Q: The target is a putative bacterial toxin of the PIN family, from a toxin-antitoxin system: MKVVLDSNIYIAAFSSRGLCSSLFELCLDSTTILISEHIISEVSKNLIKKIKLPADKTNDIIIYLREQCIVKGYKKLSEKVCRDADDDNILALACDNRADYIITGDKDLLVLKKFDLIPIIDPREFWIIIKSKEGNSKNTMN

The starting design is a 66-residue minibinder: KPMSLRLFMINAFMKTEEDAKLYLKVYKRIRKEYGHLFSVFDDDDDDEEEAEEDYRELKEEYDRLN

Modelled complex:
Amino acid sequence: MKVVLDSNIYIAAFSSRGLCSSLFELCLDSTTILISEHIISEVSKNLIKKIKLPADKTNDIIIYLREQCIVKGYKKLSEKVCRDADDDNILALACDNRADYIITGDKDLLVLKKFDLIPIIDPREFWIIIKSKEGNSKNTMN
Amino acid sequence: KPMSLRLFMINAFMKTEEDAKLYLKVYKRIRKEYGHLFSVFDDDDDDEEEAEEDYRELKEEYDRLN
């Protein structure tokens, strides 16, 4: 299973408690996490500017993400879809690389519900889906 | 196996008291700026108590490993 996480999901995960931290650990174990240079850049910028993380710690996080996730390029969308061009980069990454899910807390993305048959869901919805699949696998016979 | 986020955080932030103080500030800022993403299994209350408890658990694990 291939998943695309919005930059905000990565940043929230580094508080080591809560939904996004648990979700990221689950994705490491059970999925292939697709990431782009654009998402990496957004994570780095926000860690420095909003979170006030020193550059050395920010670099440690970026190295960790590059090692644990699969860095992919993508073709830009042929036309604008979202109000924010950064959101179109998320859609393009997922579409061009055949992701199974886009996971985000951004309402502008969530309102689309899906893009190119790829579901756009919040972290809570994805957590429920994955836990349901674990239960079903354990109960599967022959 | 991929390096878990928990192990990464221990190695990155629990080596020194200065790093641990940085972790607590970062935790509070992440909750402030991105707190809307935290509420599935957690309450939406006392971030300071959660940060202190999380710090203590990570520090204990760092000490056990070293």

Where does it sit?

A: Binder helix 1 lies against a largely hydrophobic patch around target Phe14, Phe24, Ile61 and Tyr64. Helix 2 runs past target Ile51, Ser15 and Asn8, and helix 3 meets the target loop carrying Ser16 and Arg17. All structures and binding outcomes here are computed, not measured.

Q: Taking that as the template, what's the binding outcome of M9F/F41L/L58R?

A: Met9 in helix 1 rests on target Phe14, loop residue Phe41 on target Trp127, and Leu58 in helix 3 grazes target Ser16. The prediction is a reduction. Arg58 hydrogen-bonds to the target's Ser16 backbone, but Phe9 and Leu41 hold no steady contact, so lost packing may outweigh the new bond.

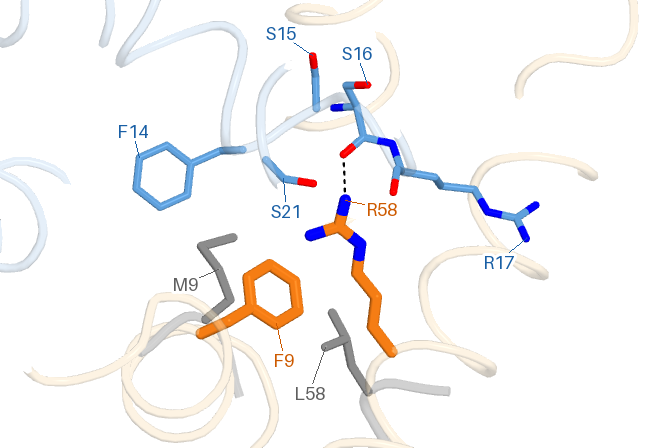
M9F and L58R near target Phe14 and Ser16, with old side chains gray, new ones orange and target residues blue. These views use one predicted model apiece and draw its polar contacts as dashes; the text follows the consensus of the predictions, so the two can differ.

Q: Should I prioritize M3Y/F8V/Y23T when choosing which binders to make?

A: Met3, before helix 1, touches target Tyr64 and Gln68; Phe8 nestles among target Phe14, Asp60, Ile61 and Tyr64; Tyr23 in helix 2 hydrogen-bonds to target Ser15 and Ser16. Deprioritize it, as predicted binding falls. Tyr3 and Val8 keep only target Tyr64, and Thr23 disengages. Shrinking two aromatics plausibly leaves gaps.

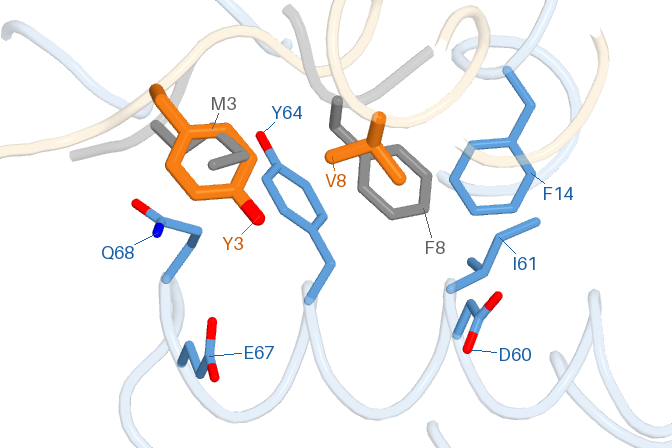
M3Y and F8V beside target Phe14, Ile61, Tyr64 and Gln68.

Q: Does R6K/F8H/R31Q make this a weaker binder?

A: Arg6 makes a backbone hydrogen bond to target Glu25, Phe8 fills the hydrophobic patch, and Arg31 has no steady partner. Yes, it is predicted to be weaker. Lys6 keeps the bond, but His8 loses target Phe14 and Ile61, which probably suit a larger, less polar ring.

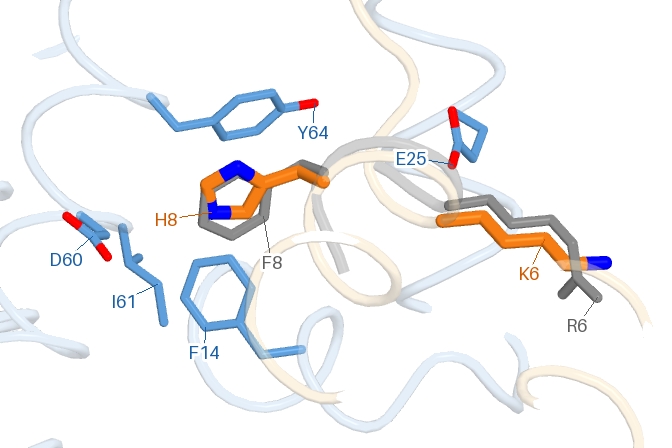
F8H and R6K with target Phe14, Glu25, Ile61 and Tyr64.

Q: Say what D54A does to the interaction.

A: Asp54 in helix 3 hydrogen-bonds to target Ser16 and forms a salt bridge with target Arg17. The swap tightens the modelled interaction, and this design becomes the template. Ala54 simply lies against Arg17. With binder Glu53 and Glu57 already pairing with that arginine, a third acid may cost more to desolvate than it returns.

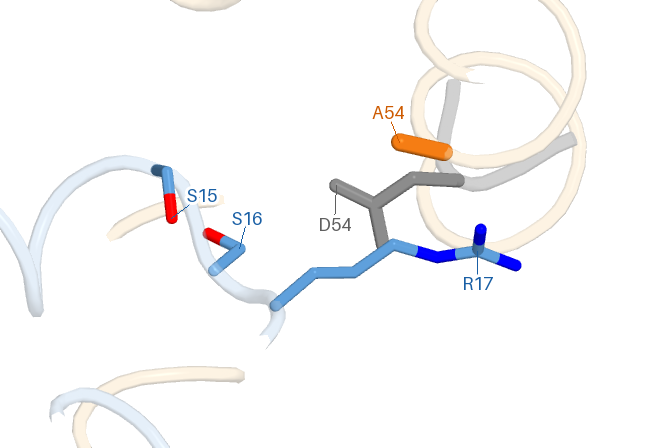
D54A beside target Ser16 and Arg17.

Q: Does P2N/A12L/H36Y compromise recognition of the target?

A: Pro2 touches target Leu28, Ala12 in helix 1 makes only a backbone hydrogen bond to target Lys57, and His36 in helix 2 has no lasting contact. No, predicted recognition improves, and all three swaps join the template. Leu12 adds packing against target Lys57, Asp60 and Ile61, Tyr36 hydrogen-bonds to target Asn8 and rests on Gly105, and Asn2 skims target Gln68. Either enlarged side chain could explain the gain.

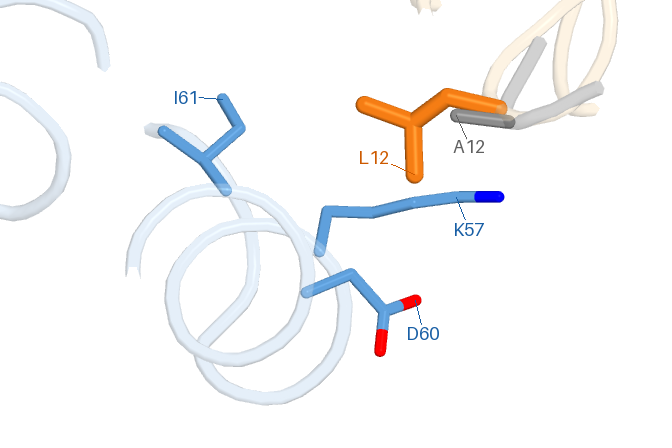
A12L with target Lys57, Asp60 and Ile61.

Q: Tell me plainly whether A54M helps or harms binding.

A: Ala54 sits against target Arg17. The swap harms predicted binding. Met54 reaches target Ser16 too, but binder Tyr27 and Glu53 stop packing against Arg17, suggesting that bulk here crowds the neighbors.

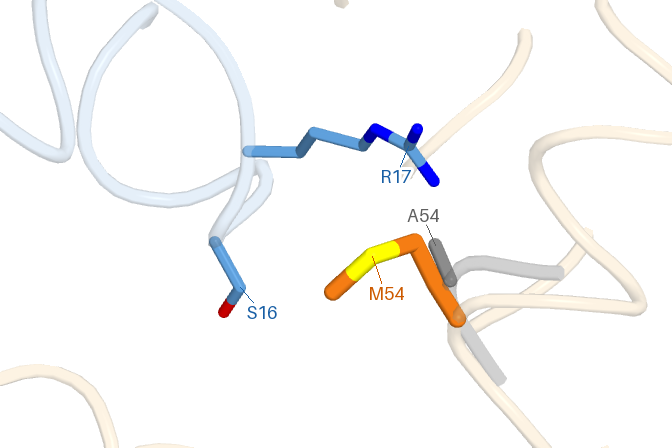
A54M beside target Ser16 and Arg17.

Q: What's the binding outcome of M9N/Y23S/V26Y?

A: Met9 touches target Phe14 and Ser16, Tyr23 bonds to the target's Ser15 backbone, and Val26 in helix 2 meets target Ile51. A large reduction is predicted. Tyr26 spreads onto target Leu53 and Pro54, but Asn9 hardly engages, Ser23 loses contact, and helix 1 drops two backbone hydrogen bonds to the target. That helix may be less well seated.

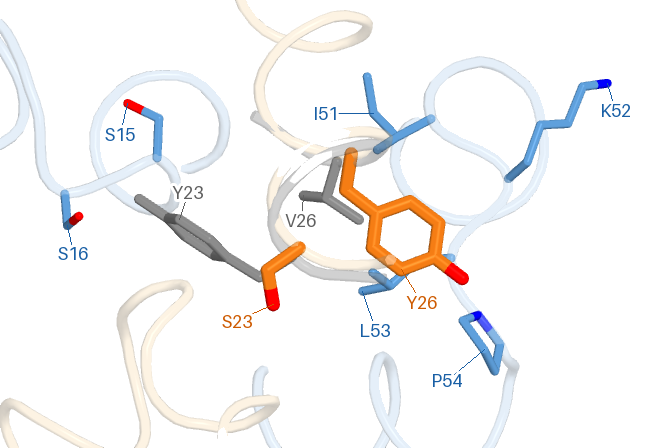
V26Y and Y23S near target Ser15, Ile51, Leu53 and Pro54.

Q: Should I prioritize Y27F?

A: Tyr27 in helix 2 leans on target Ser15 and Arg17. There is no particular reason to; predicted binding is about the same, so the template keeps tyrosine. Phe27 makes the same contacts, suggesting the hydroxyl is dispensable.

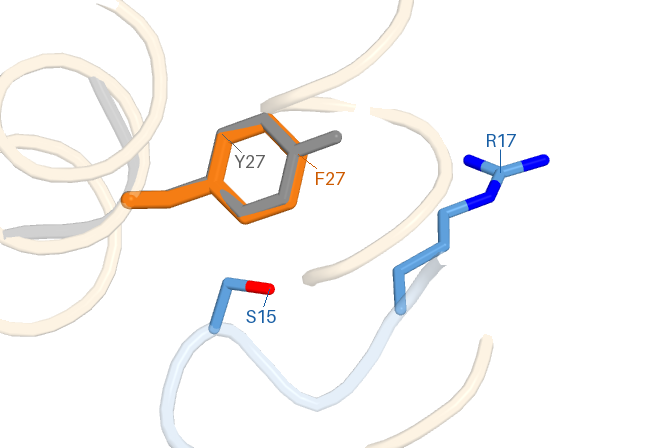
Y27F beside target Ser15 and Arg17.

Q: Does Y23F/S39G/V40D weaken the binder?

A: Tyr23 bonds to the target's Ser15 backbone. In the loop after helix 2, Ser39 grazes target Arg124 and Val40 now has no steady partner. No, it is predicted to bind more strongly and becomes the template. Phe23 only brushes target Ser15 and Ser16, while Gly39 and Asp40 stay unengaged. The contacts don't explain the gain.

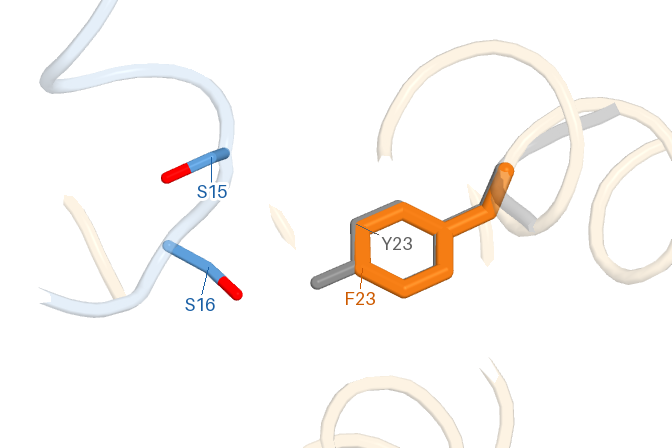
Y23F beside target Ser15 and Ser16.

Q: Say what L7Q/M9L/R29N does to the interaction.

A: Leu7 has no lasting contact, Met9 touches target Phe14 and Ser16, and Arg29 in helix 2 lies along target Ile51 and Lys52, bonding to the Ile51 backbone. Nothing notable happens; the modelled interaction holds and the template stays. Leu9 keeps both partners and Asn29 keeps the bond, which probably makes them adequate substitutes.

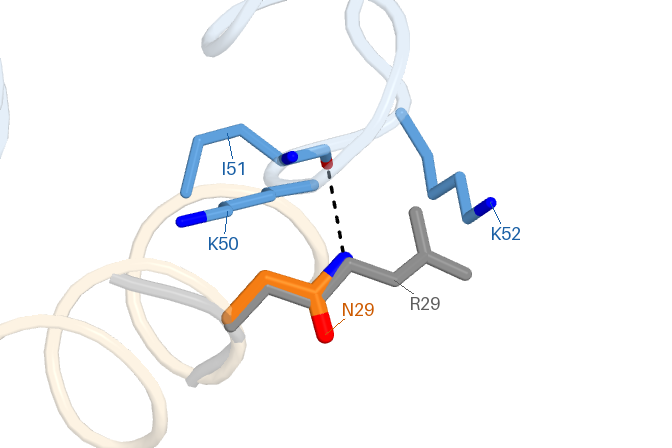
R29N with target Lys50, Ile51 and Lys52.

Q: Does Y34L/Y36W/E53P compromise recognition?

A: Tyr34 in helix 2 covers target Asn8, Ile11 and Ile51, Tyr36 bonds to target Asn8, and Glu53 pairs with target Arg17. Yes, predicted recognition suffers. Leu34 trades target Ile51 for Ala12, Trp36 loses the hydrogen bond, and Pro53 loses the salt bridge and may distort helix 3. Any of these could contribute.

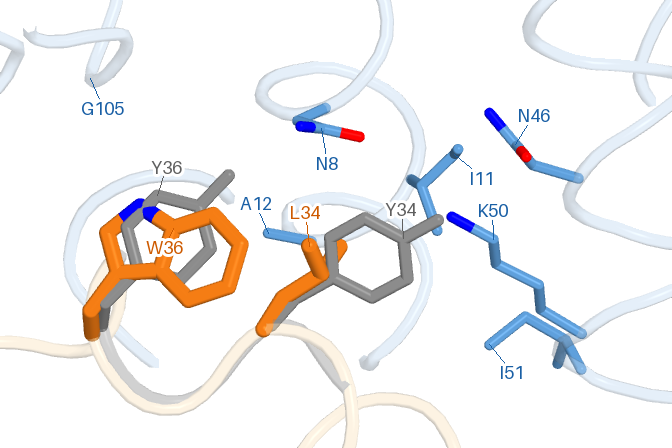
Y34L and Y36W near target Asn8, Ile11, Ile51 and Gly105.

Q: Tell me plainly whether Y27M helps or harms.

A: Tyr27 rests against target Ser15 and Arg17. The swap harms computed binding. Met27 leaves Arg17 for target Phe14, and binder Glu50 replaces Glu53 in a salt bridge to Arg17. Since phenylalanine is tolerated, a ring here probably helps position the arginine.

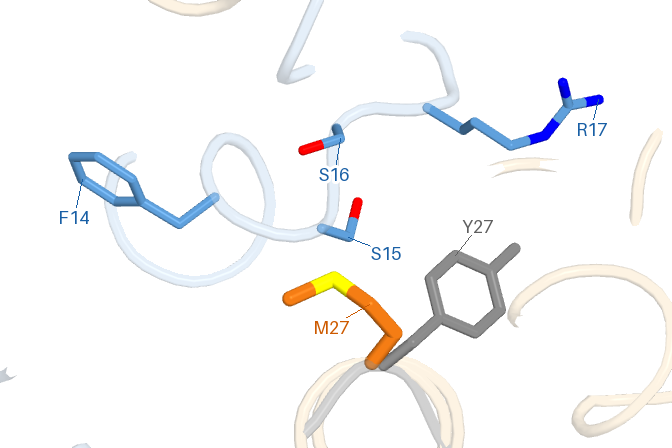
Y27M with target Phe14, Ser15 and Arg17.

Q: What's the binding outcome of L5A/I30T/L37A?

A: Leu5 in helix 1 sits among target Ala13, Phe14, Ser21, Phe24 and Glu25. In helix 2, Ile30 meets target Ile11, Ser15 and Ile51, and Leu37 meets target Asn8, Ile9, Ala12 and Cys20. Predicted binding drops sharply. Ala5 packs against only Phe24, Thr30 retains only Ser15, with a hydrogen bond, and Ala37 loses contact. Removing so much hydrophobic packing is the likely cause.

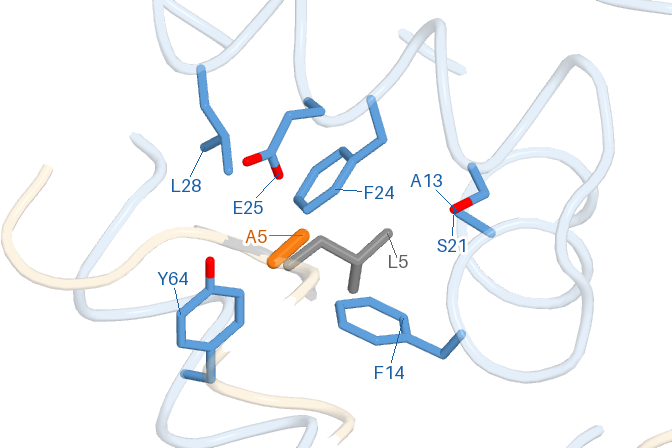
L5A among target Ala13, Phe14, Ser21, Phe24 and Glu25.

Q: Should I prioritize F8Y?

A: Phe8 lies among target Phe14, Asp60, Ile61 and Tyr64. No, deprioritize it; expected binding falls steeply. Tyr8 bonds to the target's Asp60 backbone but loses Phe14, as valine and histidine do. Accommodating the hydroxyl probably draws the ring out of its hydrophobic seat.

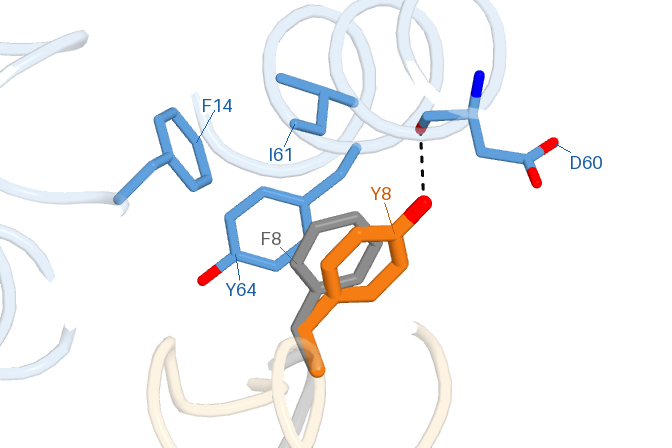
F8Y among target Phe14, Asp60, Ile61 and Tyr64.

Q: Does L5Y/Y34L/E57T make the binder weaker?

A: Leu5 fills the pocket by target Phe14 and Phe24, Tyr34 covers target Asn8, Ile11 and Ile51, and Glu57 in helix 3 pairs with target Arg17. Yes, far weaker in the prediction. Tyr5 adds hydrogen bonds to target Ala13 and Ser21, but binder positions 5 and 6 lose their backbone bonds to target Glu25. Leu34 loses Ile51, and Thr57 loses Arg17. The bulky ring may displace helix 1, though its effect isn't isolated.

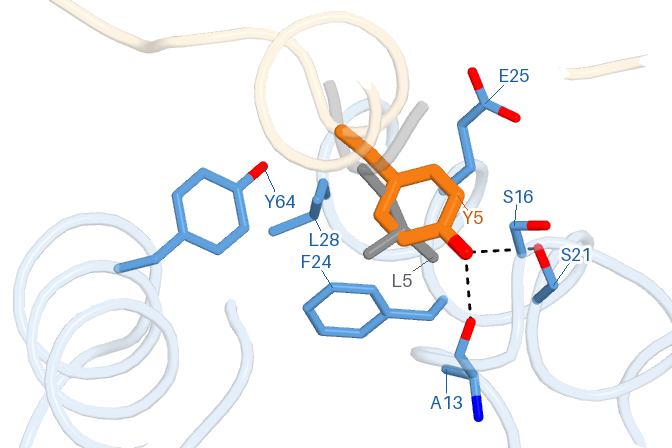
L5Y near target Ala13, Ser21, Phe24 and Glu25.

Q: Say what L24Y/D43A/E57D does to the interaction.

A: Leu24 in helix 2 and loop residue Asp43 have no steady partners, while Glu57 pairs with target Arg17. The predicted interaction holds, and the template is unchanged. Tyr24 and Ala43 remain unengaged, and the shorter Asp57 only skims Arg17, so that salt bridge seems to matter little.

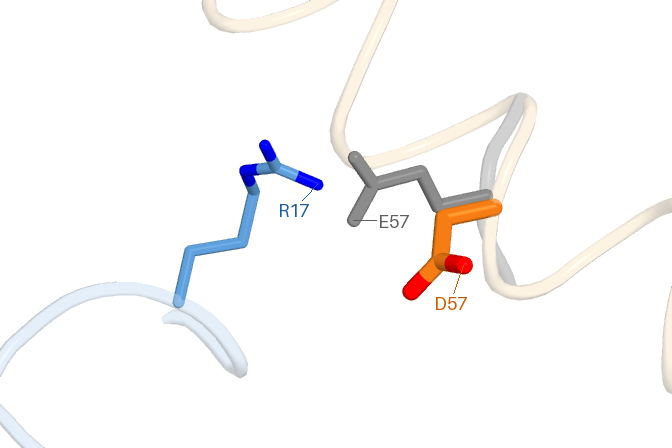
E57D beside target Arg17.

Q: Which design comes out best?

A: The one carrying P2N/A12L/Y23F/H36Y/S39G/V40D/D54A. Its interface is confidently modelled, and it is predicted to bind far better than the start: KNMSLRLFMINLFMKTEEDAKLFLKVYKRIRKEYGYLFGDFDDDDDDEEEAEEAYRELKEEYDRLN

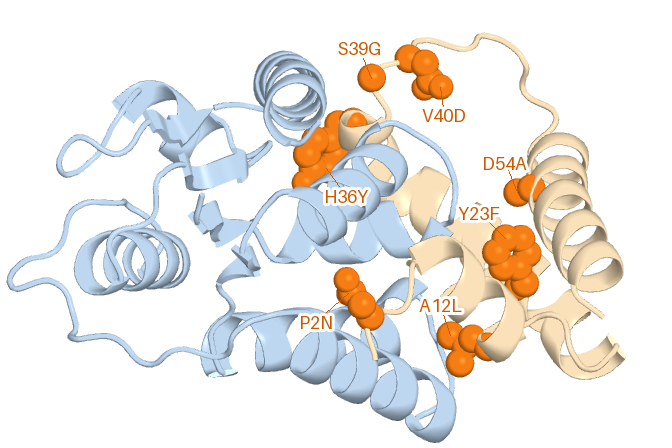
The final complex, with the target pale blue, the binder pale orange and side chains that differ from the start as orange spheres.

Q: What does this target want from a binder?

A: The predictions favor closely fitting hydrophobic side chains on helix 1, most clearly Phe8 and probably Leu5, with methionine or leucine at 9. On helix 2 they favor keeping Ile30, Tyr34 and Leu37, although those change only in combinations. Binder Leu12 and Tyr36 add contacts within one favored group of swaps, while Phe23, Gly39 and Asp40 are favored together for no evident reason. Around target Arg17, the preference is for an aromatic ring at binder position 27 and a small alanine at 54.

They disfavor a hydroxyl on the ring at 8, methionine at 27 or 54, and trimming the hydrophobic anchors together. An added hydrogen bond is not expected to make up for lost packing at this site.